# Mutating a nanobody against a PRC-barrel domain protein

The target is a PRC-barrel domain containing protein from Actinomycetes.

Target sequence: MGYRERRVEMIARAAAPYLEPGEQIRTGFMTVTGSGIITVPAETIVVTDRAVLVVGRDGAQRLPRDVRFGKPSGIYHKFELDRTYKVHRQWFKEVVAADEALGASSTDDGPAAGPAAGEH

Starting nanobody, numbered sequentially rather than by an antibody scheme: QVQLQESGGGLVQPGGSLRLSCAASGSTISKLIMGWYRQDPGKGRELVALIFTSGSTDYAGSVKGRFTISRDNAKNTVYLEMSSLKPEDTAVYYCNAISVDDDGAFRMFWGQGTQVTVSS

In silico complex, binder last:
């Protein structure tokens, strides 16, 4: 199993128990906790068309899908949801994809890809 | 575009068995993460079982040991074998598929549901 397939399984496994009817996974990434050069995996962030799921050992917290995570740089990127989270650069593509999906998933930005989309 | 059709639901007595089927079209199930969810009236959907492209499986604690998810790639069909059924297993059961494209974008598809009723 390749690196991408393992990430897909991790994201899907984390999200699956908490999805609502019709909810669509967009992407996900793992946060870390710790200080200095020693960090350990913490939560899995799953970004859907409706929410940001913060999946930990004790369950998931569902947060609004209305904030951007910010353009990441360096080795770790910090962002704010209900609290401060930190993500290692190995996940920066997924962080960027989450912010891009926010722009694409907005109903106010124009028609989504679809055969029956309305005209405005 | 993946389409999913559930079948095999019905009325069964407590302690009985059923096999649900989910026939897929539009993609081969060997490339999909497949799952079963169920919904009680007035509640959100609950994950029942997942089968990953690797063949690895996950189950909700409430069904572990009683339910088995499997797939038949030749028939492009996923099954849920349910045994030792209890009244609390009564629900509409939905098939779900997750695909991930070459760019890492998730696509999720849901079936229409099939009713399972466990009653004396």
């Amino acid at each position: 199993m390749g690196y991408r397939e393992r990430r897909v399984e991790m994201i899907a496994r984390a999200a699956a128990p908490y999805l609502e009817p019709g909810e669509q996974i967009r992407t996900g990434f793992m946060t870390v906790t710790g200080s200095g050069i020693i960090t350990v995996p913490a939560e899995t962030i799953v970004v859907t068309d409706r929410a940001v799921l913060v999946v930990g050992r004790d369950g998931a917290q569902r947060l609004p899908r209305d904030v951007r995570f910010g353009k990441p740089s360096g080795i770790y990127h910090k962002f704010e949801l209900d609290r401060t989270y930190k993500v290692h650069r190995q996940w920066f593509k997924e962080v960027v994809a989450a912010d891009e999906a926010l722009g694409a998933s907005s109903t106010d930005d124009g028609p989504a890809a679809g055969p029956a989309a309305g005209e405005h | 575009q993946v389409q999913l059709q559930e079948s095999g639901g019905g009325l069964v007595q407590p302690g009985g068995s059923l096999r649900l089927s989910c026939a897929a079209s539009g993609s081969t199930i060997s490339k999909l993460i497949m799952g079963w969810y169920r919904q009680d009236p007035g509640k959100g959907r609950e994950l029942v079982a997942l089968i990953f492209t690797s063949g690895s499986t996950d189950y909700a604690g409430s069904v572990k040991g009683r339910f088995t998810i499997s797939r038949d790639n030749a028939k492009n069909t996923v099954y849920l074998e349910m045994s030792s059924l209890k009244p609390e297993d009564t629900a509409v059961y939905y098939c779900n598929a997750i695909s991930v494209d070459d760019d890492g974008a998730f696509r999720m598809f849901w079936g229409q549901g099939t009713q399972v009723t466990v009653s004396s």

All structures and effects on binding described here are computed predictions, not laboratory measurements.

## Step 1: Phe52→Gln/Ile98→Pro

Phe52 in the binder's CDR2 lies against the target's helical Glu9 and Arg13, while Ile98 in CDR3 grazes target Ala12 and Ile25. Predicted affinity is far lower, so the starting design remains the running best. No reliable complex emerges. Losing the aromatic face could be responsible, as could a proline distorting the base of CDR3.

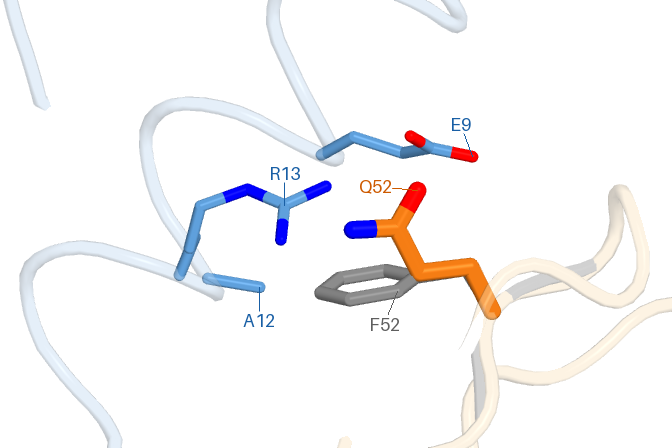
Phe52→Gln overlaid on the earlier pose, with the old side chain gray, the new one orange, and target Glu9, Ala12 and Arg13 blue. Each close-up shows one of several predicted models, with close polar atoms joined by dashes; the text follows the consensus of the predictions, so the two can differ.

## Step 2: Asp103→Tyr/Met108→Tyr

In CDR3, Asp103 brushes target Arg4, and Met108 rests on target Leu19, Gln24 and Ile25, its backbone hydrogen-bonded to Gln24. This variant is expected to be a much stronger binder and becomes the running best.

Tyr103 lies against target Lys93, while Tyr108 covers Gln24 and Ile25 and hydrogen-bonds to the Ile25 backbone. The nanobody shifts: framework Tyr37 and Leu47 lose contacts around target Ala16, Phe52 reaches target Ala12, and the backbones of binder Arg45 and Thr57 bond to target Gly22 and Arg13, respectively. Tyrosine offers both a flat surface and a hydroxyl, which may suit these partly polar sites, but neither mutation can be credited alone.

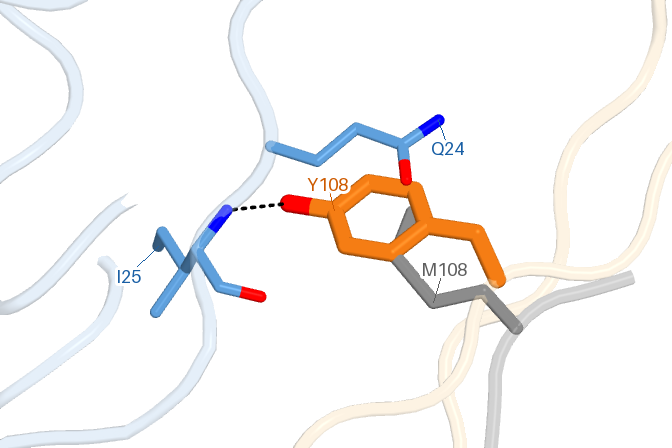
Met108→Tyr beside target Gln24 and Ile25, with the old binder overlaid on the new pose.

## Step 3: Asp101→Glu

Asp101 in CDR3 hydrogen-bonds through its backbone to target Arg4. The extra methylene is predicted to weaken binding greatly, and Asp stays. The variant has no dependable pose, and a backbone contact does not explain such sensitivity. Perhaps the short carboxylate helps shape the loop.

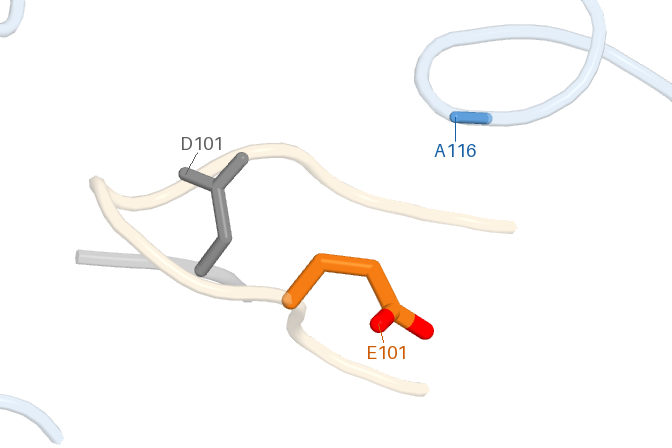
Asp101→Glu with target Ala116.

## Step 4: Tyr103→Leu/Phe106→Leu

Binder Tyr103 leans on target Lys93. Phe106, also in CDR3, sits among target Ile11, Ile25, Arg26 and Thr27, pairing its backbone with that of Arg26. With two leucines, predicted affinity is much lower, and both rings are retained. The complex cannot be placed with confidence. Leucine may fill the broad Phe106 site poorly, though the other mutation could also matter.

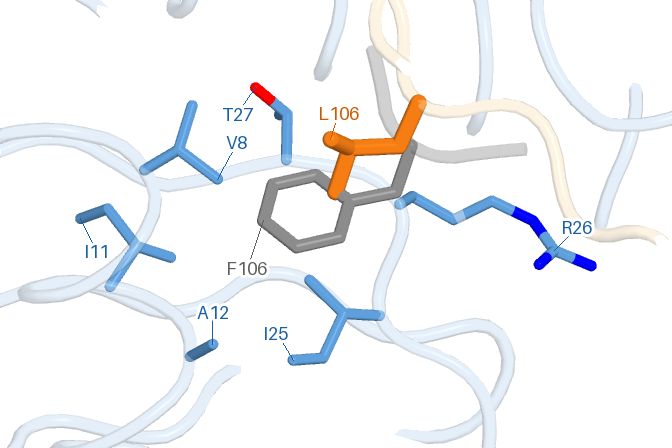
Phe106→Leu overlaid on the earlier pose, among target Val8, Ile11, Ala12, Ile25, Arg26 and Thr27.

## Step 5: Asp101→Tyr/Tyr108→Trp

The binder's Asp101 backbone holds target Arg4, and its Tyr108 engages target Gln24 and Ile25. The pair is predicted to weaken binding sharply and is dropped. Tyr101 finds no lasting partner, while Trp108 meets target Val8, Ala12 and Ile25 without the tyrosine's hydrogen bond. The binder moves, losing its bond to target Gly22 and the Phe52 contacts with target Ala12 and Arg13. Either larger ring might force that rearrangement.

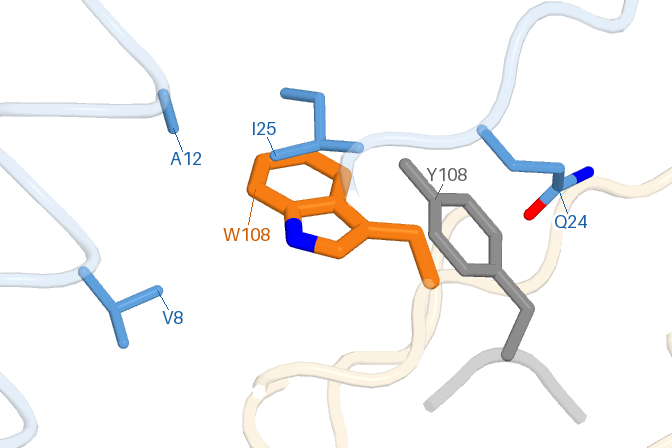
Tyr108→Trp near target Val8, Ala12, Gln24 and Ile25.

## Step 6: Ser54→Asn

Ser54 in CDR2 touches target Met1 and hydrogen-bonds to target Glu9. The mutant is expected to be a far weaker binder, so Ser stays. Asn54 only skims target Glu9 and Arg13, and binder Ser56 and Thr57 lose their respective bonds to those residues. The longer amide probably cannot fit where the hydroxyl does, unsettling its neighbours.

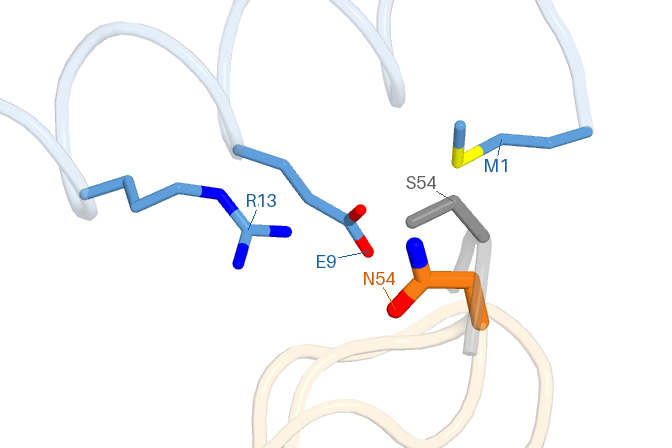
Ser54→Asn with target Met1, Glu9 and Arg13.

## Step 7: Asp58→Leu

Asp58 in CDR2 forms a salt bridge with target Arg13 in the starting design, but now hardly reaches that residue or target Ala16. Predicted affinity is higher with leucine, which joins the running best. Leu58 settles against both. With the salt bridge already gone, a nonpolar side chain presumably suits the alanine methyl and the arginine's aliphatic stem better.

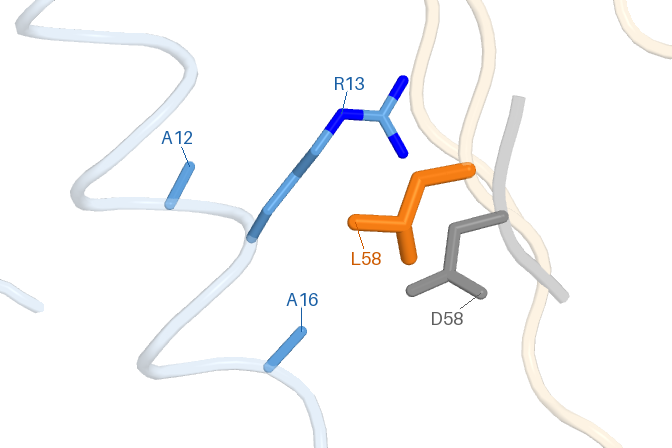
Asp58→Leu beside target Ala12, Arg13 and Ala16.

## Step 8: Val100→Leu

Val100 in CDR3 contacts target Val8 and bonds through its backbone to target Arg4. The mutation is predicted to weaken binding substantially and is not kept. Leu100 presses on Arg4 and Val8 without that bond, binder Ile33 also meets Val8, and the pose shifts. At target Lys93, a backbone bond from binder Asp102 replaces the Tyr103 contact. In these surroundings, leucine may crowd the space around Val8.

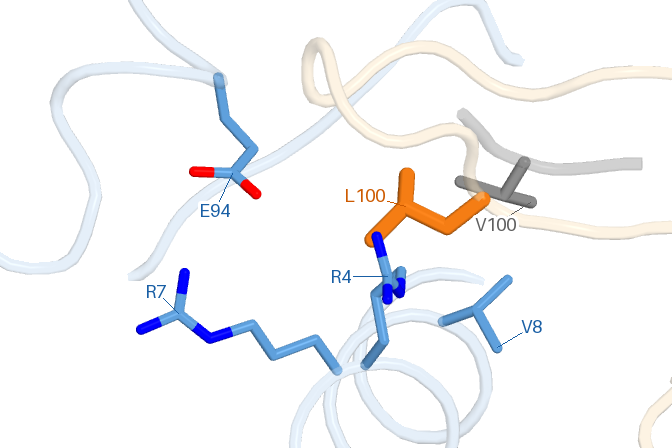
Val100→Leu among target Arg4, Arg7, Val8 and Glu94.

## Step 9: Lys31→Thr/Thr53→Ala/Ala105→Leu

Lys31 in CDR1 has no stable target contact, Thr53 in CDR2 grazes target Glu5, and Ala105 in CDR3 brushes target Arg26 and Thr27. Predicted affinity is about the same, and the running best stands. Thr31 just reaches Glu5, Ala53 rests against it, and Leu105 finds target Ala97. These contacts may be too peripheral to matter, or their effects may cancel.

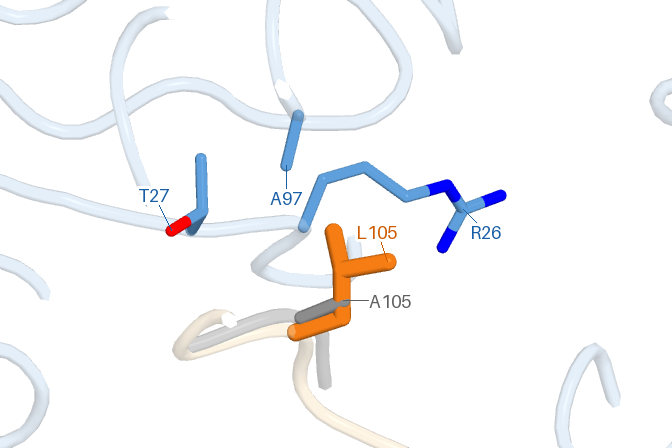
Ala105→Leu with target Arg26, Thr27 and Ala97.

## Step 10: Thr28→Ser

Thr28 in CDR1 makes no persistent contact with the target. Predicted binding is essentially unchanged, and Thr stays. Serine finds no partner either, so the missing methyl probably lies outside the interface.

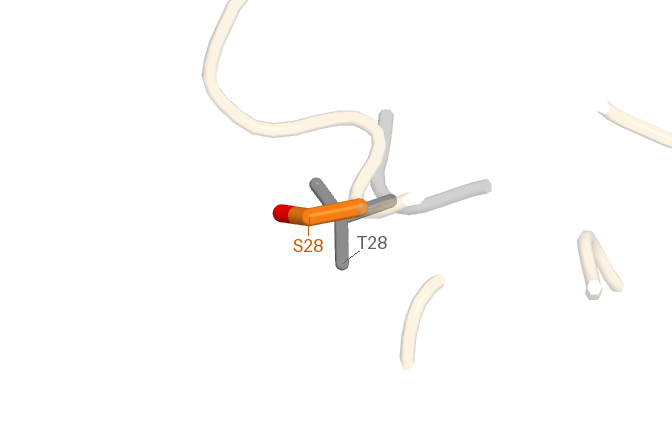
Thr28→Ser, with no target residue near enough to draw.

## Step 11: Tyr103→Asp/Tyr108→Met

The binder's Tyr103 rests on target Lys93, and its Tyr108 lies on target Gln24 while bonding to the Ile25 backbone. Restoring the original residues gives a far lower predicted affinity, so the tyrosines remain. Asp103 and Met108 resume their starting contacts, the framework returns to target Ala16, and backbone bonds from the binder to target Gly22 and Thr27 disappear. This suggests that the two positions, together or singly, set how the whole nanobody sits.

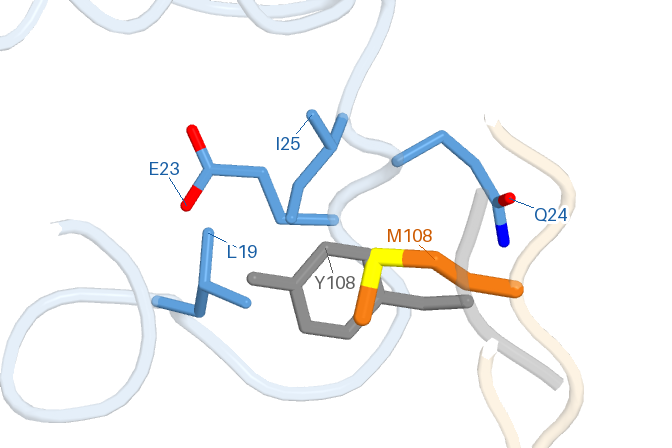
Tyr108→Met near target Leu19, Glu23, Gln24 and Ile25, with the old binder overlaid on the new pose.

## Step 12: Asp102→Glu/Tyr103→Asp/Tyr108→Phe

Asp102 in CDR3 lightly touches target Arg4 and Lys93, while the tyrosines hold target Lys93, Gln24 and Ile25. The triple mutant is expected to be a much weaker binder and is set aside. Glu102 and Asp103 make only glancing contacts. Phe108 covers Gln24 and Ile25 but has no hydroxyl to bond with. That loss is a plausible cause, as is placing Asp103 near the target's acidic Glu94.

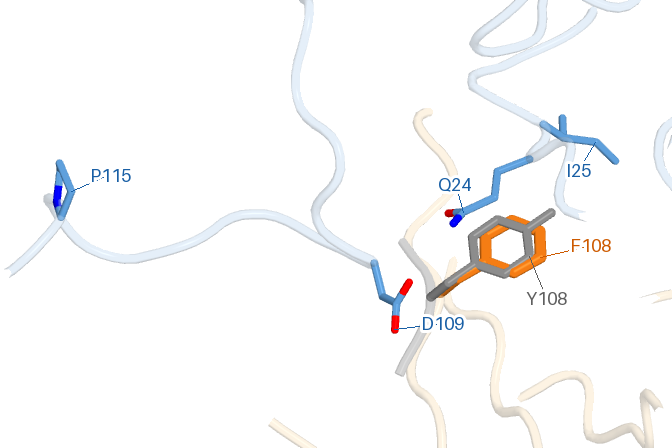
Tyr108→Phe with target Gln24, Ile25, Asp109 and Pro115.

## Step 13: Thr28→Ser/Ile33→Ala/Ala105→Leu

In the binder, Thr28 has no steady partner, CDR1's Ile33 skims target Val8, and Ala105 grazes target Arg26 and Thr27. Predicted affinity hardly moves, and none of these mutations is carried forward. Ala33 still skims Val8. Leu105 gains target Thr27 and Ala97, but binder Phe106 loses Thr27, so the design may simply be trading contacts.

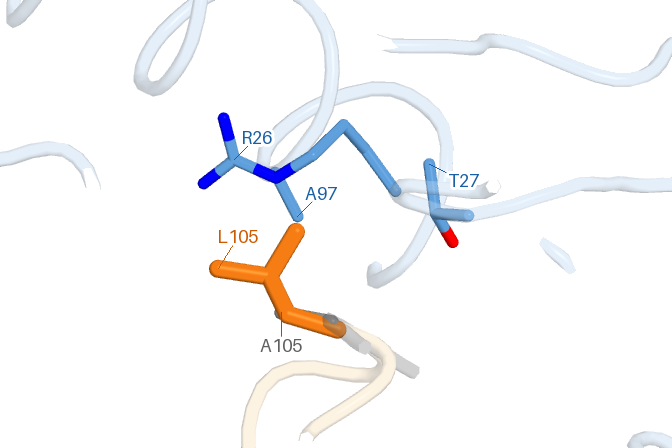
Ala105→Leu beside target Arg26, Thr27 and Ala97.

## Step 14: Asp101→Phe/Tyr108→Glu

Binder Asp101 supplies a backbone bond to target Arg4, and Tyr108 holds the target loop at Gln24 and Ile25. Replacing both is predicted to weaken binding severely, leaving the running best as it is. There is no trustworthy pose to inspect. Glutamate lacks both the ring and the hydrogen-bond donor of tyrosine, although losing Asp101 might be enough by itself.

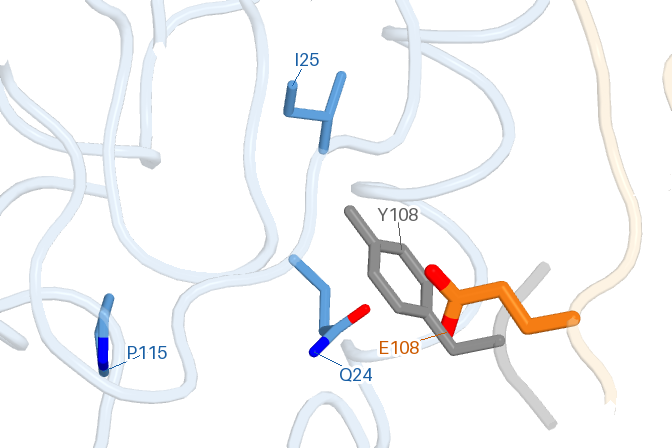
Tyr108→Glu with target Gln24, Ile25 and Pro115.

## Step 15: Lys31→Thr/Ile33→Ala/Val100→Leu

The binder's Lys31 lacks a stable contact, Ile33 grazes target Val8, and Val100 touches Val8 while its backbone bonds to target Arg4. The combination is predicted to strengthen binding and becomes the running best.

Thr31 brushes target Glu5, Ala33 stays near Val8, and Leu100 lies along target Arg4 and Arg7 without the shift seen in step 8. Since leucine alone is unfavorable, one or both CDR1 mutations must alter its effect. The smaller Ala33 plausibly relieves crowding around Val8. Binder Asp102 takes over target Lys93 from Tyr103 in both steps, so that exchange cannot explain the difference.

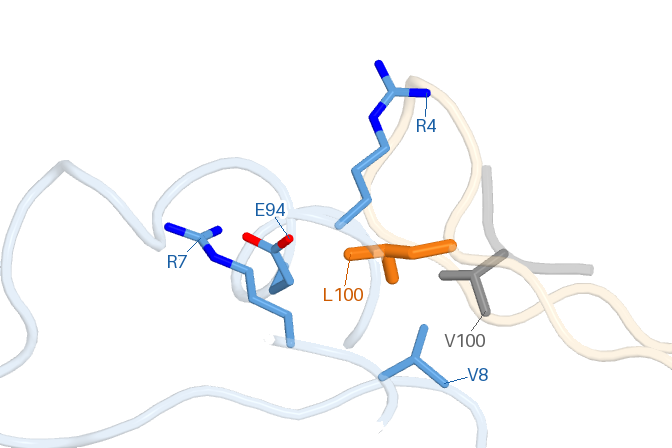
Val100→Leu with target Arg4, Arg7, Val8 and Glu94.

## Step 16: Arg107→Gln

Arg107 sits between two CDR3 aromatics but has no lasting target contact. Predicted affinity stays about level, and Arg is retained. Gln107 is likewise unengaged, suggesting that this charge contributes little. Binder Phe106 loses its contact with target Thr27 at no apparent cost.

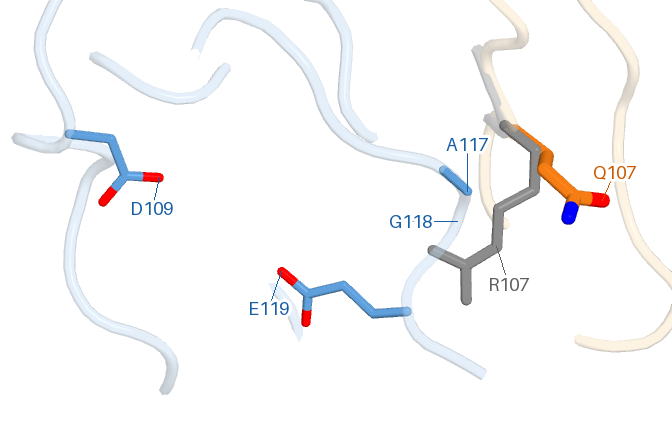
Arg107→Gln with target Asp109, Ala117, Gly118 and Glu119.

## Step 17: Phe52→Leu/Leu100→Ile/Phe109→Arg

The binder's Phe52 spans target Glu9, Ala12 and Arg13, its Leu100 lies on target Arg4 and Arg7, and its Phe109 has no steady partner. This variant is expected to be a weaker binder and is not kept. Leu52 retains only Glu9, Ile100 swaps Arg7 for target Val8, and Arg109 grazes target Asp109 and Gly110. The pose shifts and CDR2 loses hydrogen bonds to Glu9 and Arg13. Poorer coverage of the helix is a likely reason, though the mutations' effects cannot be separated.

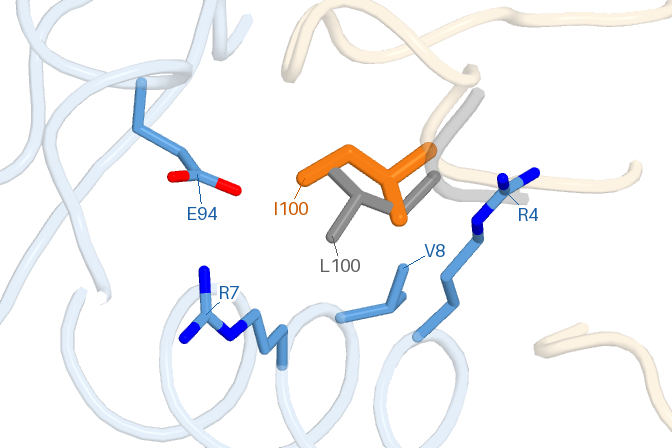
Leu100→Ile among target Arg4, Arg7, Val8 and Glu94.

## Step 18: Thr57→Arg

Thr57 in CDR2 hydrogen-bonds to target Arg13 through its backbone. There is little change in predicted affinity, so Thr stays. Arg57 makes the same bond, which probably explains the tolerance. Binder Leu100 gains a backbone bond to target Arg4 without evident benefit.

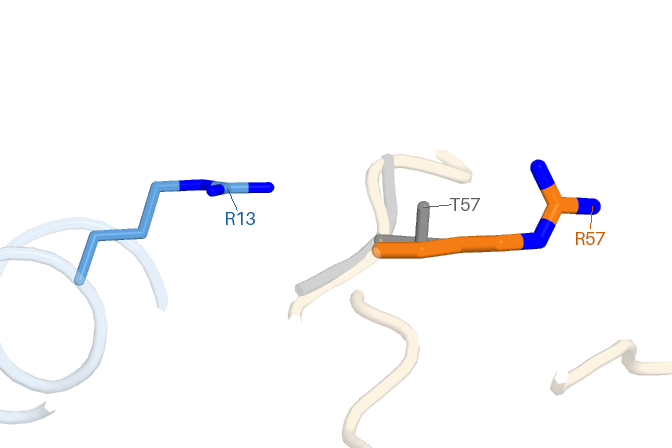
Thr57→Arg beside target Arg13.

## Step 19: Ser56→Arg

Ser56 in CDR2 hydrogen-bonds to target Glu9 and Arg13. The mutant is expected to bind about equally well and is not adopted. Arg56 forms a salt bridge with Glu9 but brings its positive charge close to Arg13, which loses its bond to binder Thr57. Gain and cost appear to balance.

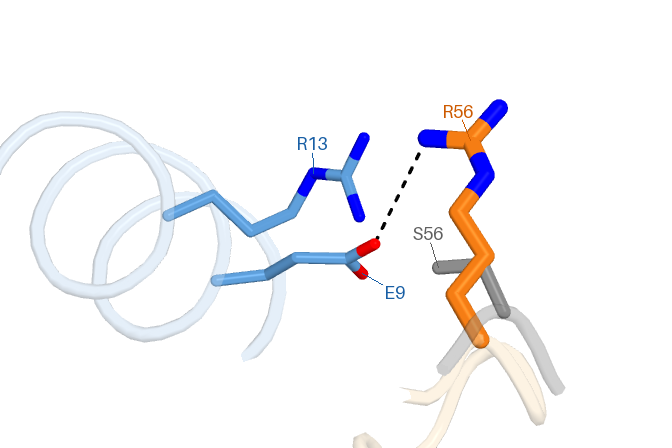
Ser56→Arg with target Glu9 and Arg13.

## The final design and what the predictions favor

The overall best is the design from step 15, carrying Lys31→Thr/Ile33→Ala/Asp58→Leu/Val100→Leu/Asp103→Tyr/Met108→Tyr. Its interface is confidently modelled, and its predicted affinity is far higher than that of the starting nanobody.

Final sequence: QVQLQESGGGLVQPGGSLRLSCAASGSTISTLAMGWYRQDPGKGRELVALIFTSGSTLYAGSVKGRFTISRDNAKNTVYLEMSSLKPEDTAVYYCNAISLDDYGAFRYFWGQGTQVTVSS

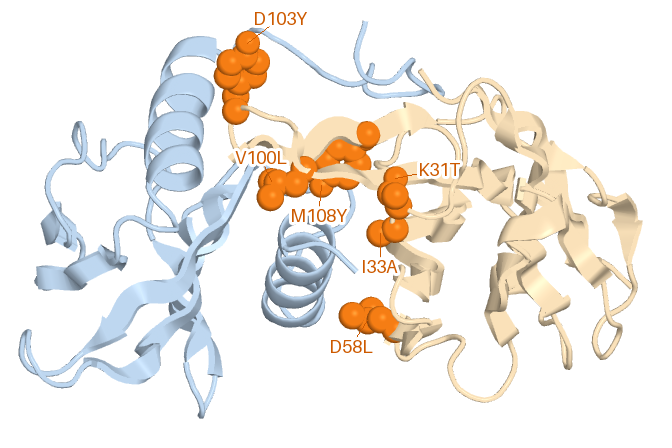
The final complex, with the target pale blue, the binder pale orange and the side chains that differ from the start as orange spheres.

Along the target helix from Glu9 to Ala16, the predictions favor a CDR2 with aromatic Phe52, small hydrogen-bonding Ser54 and nonpolar Leu58. Against target Arg4 and Arg7 they favor Leu100, but only when it comes with the smaller CDR1 residues Thr31 and Ala33.

On the target's loop and strand from Gln24 to Thr27, they favor CDR3 aromatics: Phe106 for broad packing, and Tyr108 for packing plus a hydrogen bond to the target backbone. Tyr103 belongs to the favored set despite losing its contact with target Lys93. None of these rings is tested alone.

The changes to avoid in the binder are replacing Asp101, even with glutamate, putting asparagine at position 54, and exchanging the CDR3 aromatics. Arginine at 56 or 57 brings no predicted gain, nor do the mutations tried at the unengaged positions 28 and 107.